# Editing an antibody Fv against an archaeal AsnC/Lrp ligand-binding domain

Target sequence: MQALVYIRTEPGKALKLLDAVKKVPGVHVAFATTGRFDIVARIEAADLKTLGDAIVSKIQKLPGVKYTETSLIVA

Starting Fv: VH: QVQLLESGAVLARPGTSVKISCKASGFSIKYYSIHWVKQRPGQGLEWIGGNDPNNGKIMYDPKFQGRVTITADTSTSTVFMELSSLRSEDTAVYYCARQWATIDMYWGQGTLVTVSS VL: DIQMTQSPSSLSASVGDRVTITCKASQDISDFLSWYQQKPEKAPKSLIYYAENLEDGVPSRFSGSGSGTDYTLTISSLQPEDFATYYCLQDKTDLFTFGGGTKVEIK

Folding the sequences together gives this model.
Amino acid sequence: MQALVYIRTEPGKALKLLDAVKKVPGVHVAFATTGRFDIVARIEAADLKTLGDAIVSKIQKLPGVKYTETSLIVA
Amino acid sequence: QVQLLESGAVLARPGTSVKISCKASGFSIKYYSIHWVKQRPGQGLEWIGGNDPNNGKIMYDPKFQGRVTITADTSTSTVFMELSSLRSEDTAVYYCARQWATIDMYWGQGTLVTVSS
Amino acid sequence: DIQMTQSPSSLSASVGDRVTITCKASQDISDFLSWYQQKPEKAPKSLIYYAENLEDGVPSRFSGSGSGTDYTLTISSLQPEDFATYYCLQDKTDLFTFGGGTKVEIK
């Protein structure tokens, strides 16, 4: 399964955190963006539990991450 | 709870090979890189090599390239490091360590390898 | 690959002293630097990750700072249990590099 994970960072941290996000297991692509969120990543995981427990929860532990939202890709 | 349990101490002769195991529990090795680190008696830490969990690629420090092989058995959650053509300077403690995307570093207890002629 | 120069290689200090240890990278490592403490005959223990973030359970007298190529570990008031060897590690690239280590000894 695939998802888009949207990441809001602390001010000034987005480009540094982008390098760390690109090392995350299952990340296919990641971009720094403007708007409500600072980084968007497309992530592949085996199932919803893995996405939550092994990937998203650990992204939230990266220093400078304030908030994440996850959107499952359905088509 | 996270655990990395390494295999027991090894006494080996020069010119032979040693294979060290590192059994993981409390996490899936599929989502972590596993690294191997050498420390000679009284000396500093030297990185040997590690894997990238995204593509399965294994990188080795050029100093060890050609003598070291890192493998994994996901069915037993065990990572292996084999070092061949042993020499006296290979006498060291060998650590395995896991890492998640540059964070969450956790170390095994180390395996002493003694190479004696 | 990236060279890591750690200094000093050793130092002597008294309990209560402020101790600073530096690591310098041969190129920008973008805060991909961690600090480890190792006591004799023990595995290394993680202190600081991503340049400045304390691992859980690490006393607040430890702090990390720096950016780019220059990074510092500081112990604000040295305690008896802090006599150990300290290492930095860069993991910016796929070829990891440890600093040479700094042995902190009792004066």

The target was an archaeal AsnC/Lrp transcription regulator ligand-binding domain-containing protein. The site took in one helical stretch bearing K13, K16, D19, A20, K22 and K23, the loop from V24 to V27, and a second helical stretch from T50 to K61, followed by L62 and P63. Lysines thus surrounded a nonpolar patch that included V24, P25, I55, I59 and L62.

Antibody residues are labelled VH or VL and numbered sequentially along each chain; unlabelled residues belong to the target. All structures and binding effects were computed, and none was measured. Each variant was built on and compared with the current lead, initially the starting Fv.

## 1. VL E52D

VL E52, in CDR-L2, formed a salt bridge with K13. Shortening it to aspartate was predicted to be neutral, and the starting Fv remained the current lead. The new residue made no consistent contact with the target, which suggested that the bridge contributed little, as is common for exposed ion pairs.

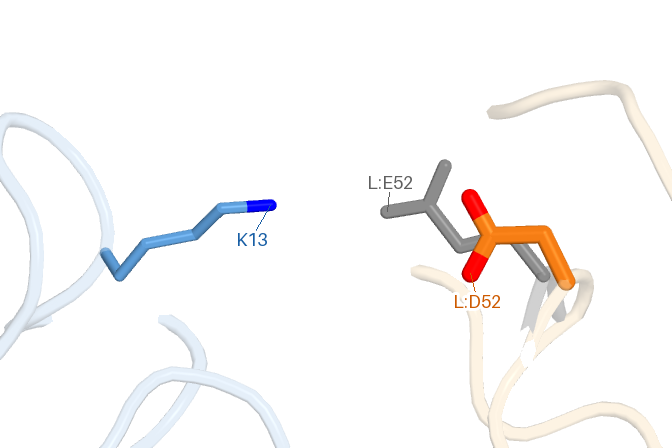
VL E52D near K13, with the old side chain in gray, the new one in orange and target residues in blue. These views use one predicted model apiece and draw its polar contacts as dashes; some don't hold up in repeat predictions, and the text doesn't count them.

## 2. VH A101K

In CDR-H3, VH A101 rested against K23 and V24. With lysine here, the Fv was predicted to bind far worse, and the edit was dropped. The complex could no longer be modelled reliably. A long, positive side chain probably fitted poorly in a space occupied by a methyl group, especially beside a target lysine.

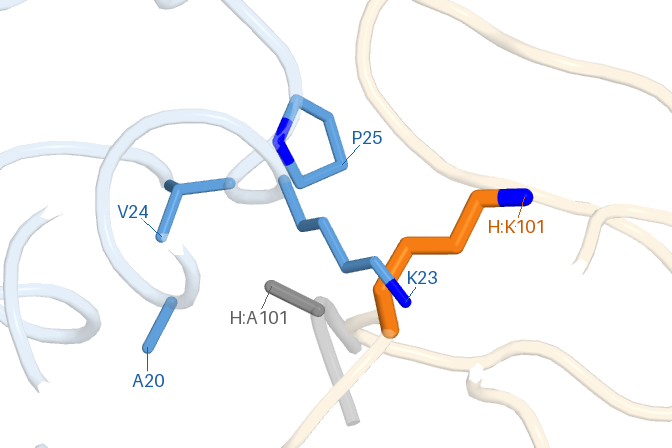
VH A101K with target residues A20, K23, V24 and P25.

## 3. VL Y50F

VL Y50, in CDR-L2, hydrogen-bonded to the backbone of K16 and lay against P63. Removing its hydroxyl was predicted to be beneficial, so this variant became the current lead. Phenylalanine gave up the hydrogen bond but kept the proline contact. The bond may not have repaid the cost of taking the hydroxyl out of water.

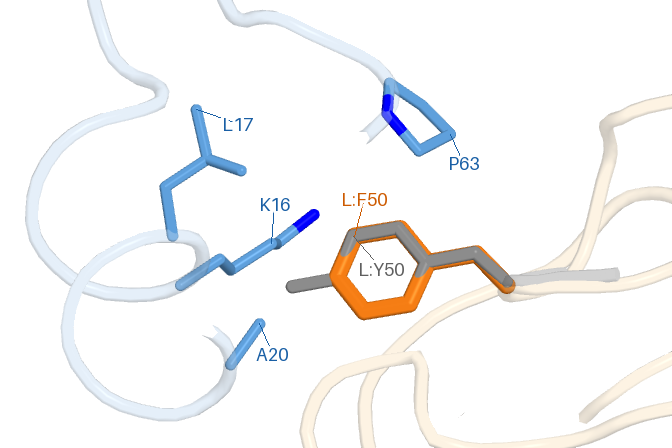
VL Y50F with target residues K16, L17, A20 and P63.

## 4. VL K92Y

The side chain of VL K92, in CDR-L3, paired with D19, while its backbone hydrogen-bonded to K23. The tyrosine variant was expected to be a stronger binder and took over as the current lead. Tyrosine lay against D19, and the backbone bond survived. A broad ring may have covered this surface better than a flexible lysine, while also removing a positive charge near a lysine-rich helix.

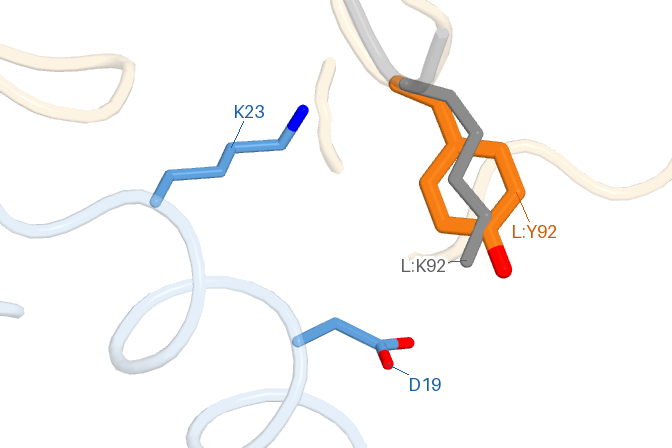
VL K92Y with target residues D19 and K23.

## 5. VL D31Y

VL D31, in CDR-L1, lay alongside K16 and formed a salt bridge with it. Tyrosine at this position was predicted to be strongly deleterious and was not kept. It still touched K16 but could not balance its charge. VL E52 picked up a bridge to K16, and VL F50 traded its contact with P63 for one with A20. The lost charge pair and this rearrangement probably both contributed.

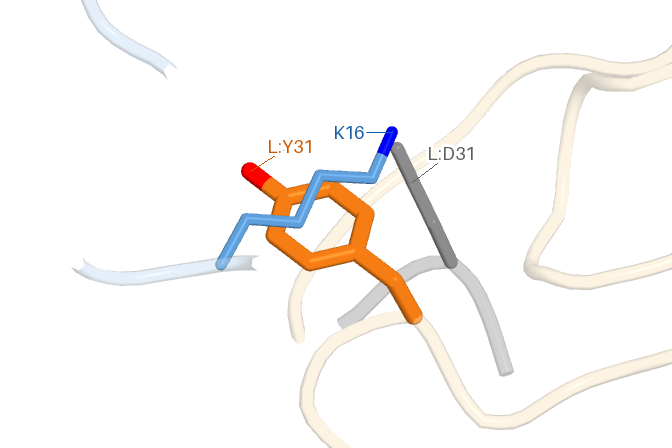
VL D31Y beside target residue K16.

## 6. VL F50Y

In the current lead, VL F50 contacted K16 and P63. Restoring the original tyrosine gave a variant predicted to bind worse, so phenylalanine stayed. The hydrogen bond to the K16 backbone returned, and the P63 contact remained. Having now been compared in two backgrounds, the plain ring appeared to suit this spot better than one with a polar tip.

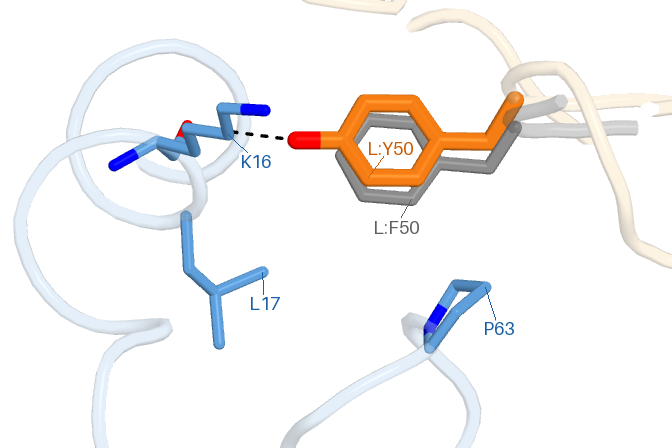
VL F50Y with target residues K16, L17 and P63.

## 7. VL Y92S

VL Y92 covered D19 and bonded to K23 through its backbone. Serine was expected to make a much weaker binder, and the current lead was unchanged. The backbone bond persisted, but the D19 contact disappeared, as did a contact between VH W100 and L62. Since serine was also uncharged, the earlier gain from tyrosine probably involved more than removing a lysine: reaching D19 seemed to matter.

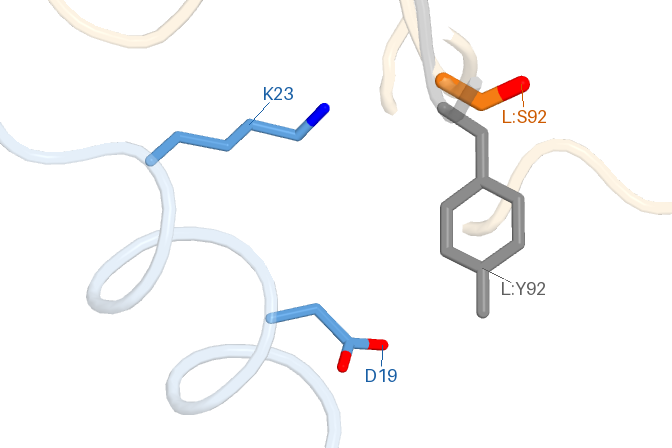
VL Y92S with target residues D19 and K23.

## 8. VH D52N + VL F96W

Neither VH D52, in CDR-H2, nor VL F96, in CDR-L3, made lasting contact with the target. The variant carrying asparagine and tryptophan at these positions was predicted to bind better, and both edits passed into the current lead. The new residues also lacked direct contacts, but VH N54 gained a hydrogen bond to the backbone of K22. The effect may have come through loop positioning, and it could not be assigned to either edit alone.

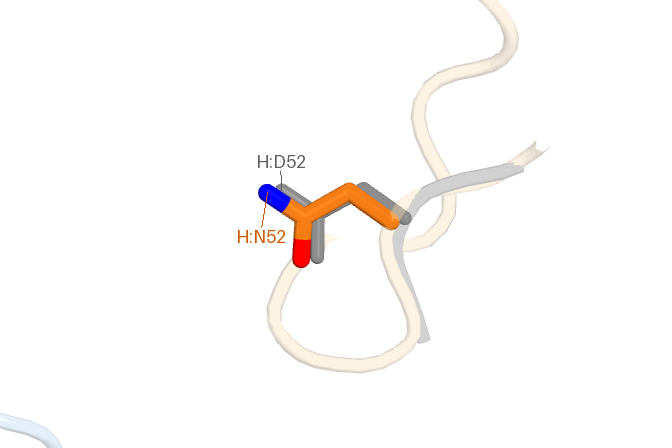
VH D52N, with no target residue close enough to be drawn.

## 9. VH I103W

VH I103, in CDR-H3, touched L62. Enlarging it to tryptophan was predicted to weaken binding greatly, and isoleucine was retained. The indole reached K58 and K61 as well as L62, but VH W100 lost L62 and VL E52 lost its bridge to K13. The extra bulk probably disturbed the fit of the surrounding loops, outweighing the added surface.

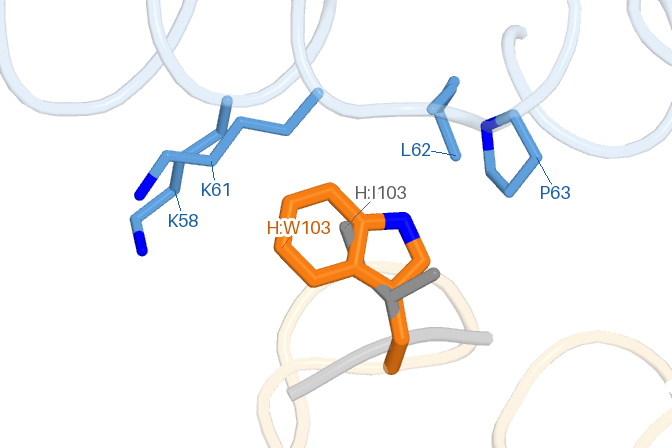
VH I103W with target residues K58, K61, L62 and P63.

## 10. VL Y49A + VL Y92F

The framework residue VL Y49 leaned on P63, and VL Y92 contacted D19 and K23. Changing them to alanine and phenylalanine, respectively, gave a variant expected to be a weaker binder, and neither edit was kept. Alanine fell short of P63, while phenylalanine held the backbone bond to K23 but no longer touched D19. Either loss, or both, could have been responsible.

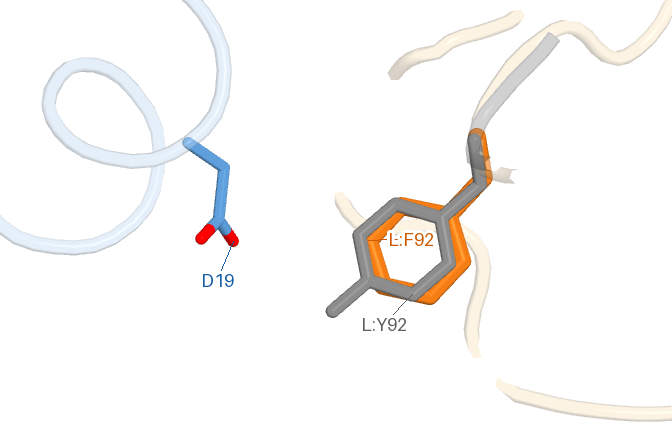
VL Y92F near target residue D19.

## 11. VL F32M

VL F32, in CDR-L1, sat against D19, A20 and K23. With methionine in its place, predicted binding was about the same, and the current lead stood. Methionine touched the same residues; in addition, VL S30 hydrogen-bonded to D19 and VL F50 reached L17. A flexible nonpolar chain could apparently substitute for the ring, though the added contacts brought no net benefit.

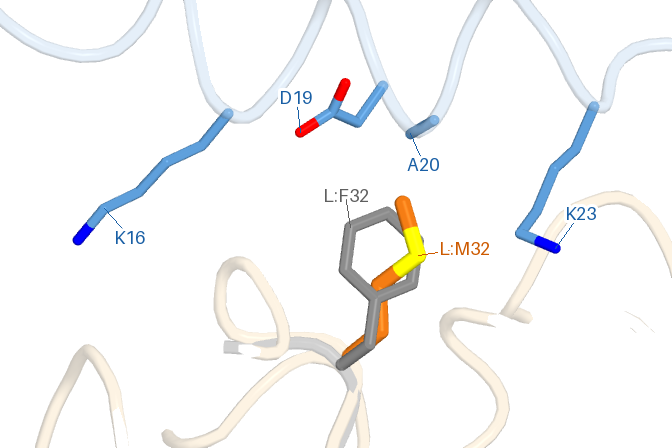
VL F32M with target residues K16, D19, A20 and K23.

## 12. VH Y32S

VH Y32, in CDR-H1, hydrogen-bonded to K58. The serine variant was predicted to bind much worse and was set aside. Serine also has a hydroxyl, but it did not reach the target. VH R98 now lay close to K58, bringing positive charges together, and contacts were lost between VH Y31 and T50, VH W100 and L62, and VL D31 and K16. The tyrosine may therefore have both held K58 and steadied the wider interface.

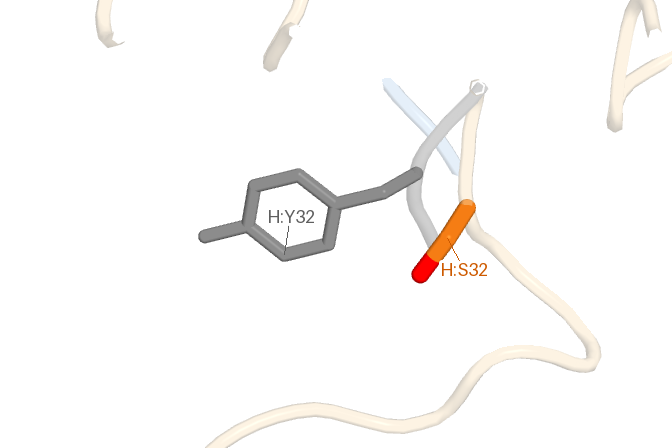
VH Y32S, with the old binder laid onto the new pose and no target residue near enough to be drawn.

## 13. VH Y31F

VH Y31, also in CDR-H1, lay across P25, T50 and A54. Phenylalanine was predicted to be neutral here and was not adopted. It kept these contacts, suggesting that the hydroxyl was dispensable. VH W100 lost its contact with I55 and its hydrogen bond to the A54 backbone, with no evident net cost.

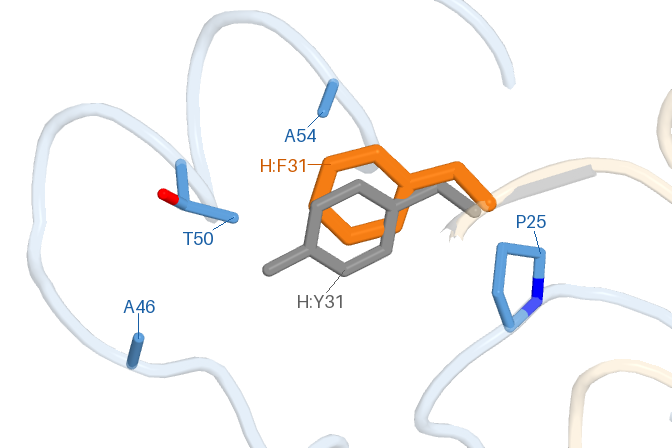
VH Y31F with target residues P25, A46, T50 and A54.

## 14. VH N54I

In CDR-H2, VH N54 hydrogen-bonded to the backbones of K22, V24 and G26 and touched P25. The isoleucine variant was expected to bind about as well, leaving the current lead in place. Isoleucine could form none of those side-chain bonds and instead nestled against K23, V24 and V27. Nonpolar contact seemed to compensate for the polar network.

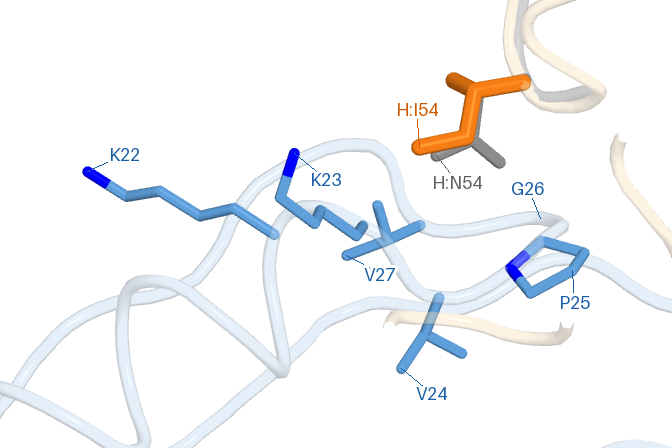
VH N54I with target residues K22 through V27.

## 15. VH Y31R + VH W100L

VH Y31 covered P25, T50 and A54. VH W100, in CDR-H3, filled the patch formed by V24, P25, I55, K58, I59 and L62 and hydrogen-bonded to the A54 backbone. Replacing them with arginine and leucine, respectively, was predicted to be severely deleterious, and the pair was discarded. No dependable binding geometry emerged. Leucine lacks the indole's breadth and hydrogen-bond donor, and arginine added positive charge against a lysine-rich site, but the two effects could not be separated.

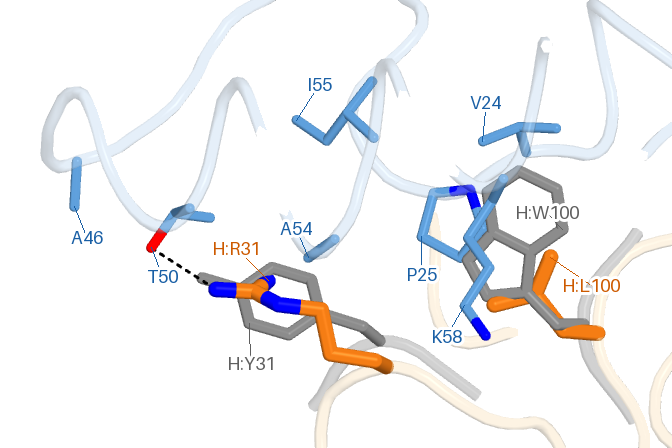
VH Y31R + VH W100L with target residues V24, P25, A46, T50, A54, I55 and K58.

## The final design and the target's preferences

The best design overall was variant 8, which carried VH D52N + VL Y50F + VL K92Y + VL F96W. It was predicted to bind far better than the starting Fv, and its interface was modelled with confidence.

Final Fv: VH: QVQLLESGAVLARPGTSVKISCKASGFSIKYYSIHWVKQRPGQGLEWIGGNNPNNGKIMYDPKFQGRVTITADTSTSTVFMELSSLRSEDTAVYYCARQWATIDMYWGQGTLVTVSS VL: DIQMTQSPSSLSASVGDRVTITCKASQDISDFLSWYQQKPEKAPKSLIYFAENLEDGVPSRFSGSGSGTDYTLTISSLQPEDFATYYCLQDYTDLWTFGGGTKVEIK

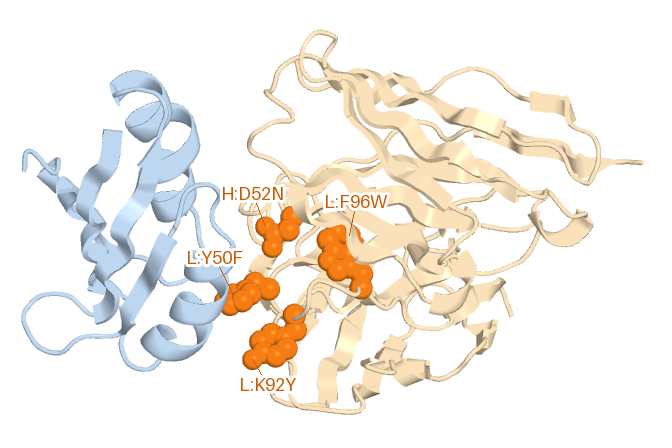
The final complex, with the target in pale blue, the binder in pale orange and side chains that differ from the start as orange spheres.

The predictions favored a closely fitted CDR-H3 on the nonpolar patch, with a small residue at VH 101 and isoleucine over tryptophan at VH 103. VH W100 made the broadest contact, although it was never edited alone. Among the target's lysines, K16 was best served by an acid at VL 31, and K58 by tyrosine at VH 32, alongside the untested salt bridge from VH D104.

Phenylalanine was preferred at VL 50, next to P63, and tyrosine at VL 92, over D19. VH N52 and VL W96 were supported only as a pair. There was more latitude at VH 31 (either ring tried), VH 54 (asparagine or isoleucine), VL 32 (phenylalanine or methionine) and VL 52 (either acid).

The predictions argued against adding bulk or positive charge to CDR-H3, removing the acid facing K16, and shortening the tyrosines that reached K58 and D19.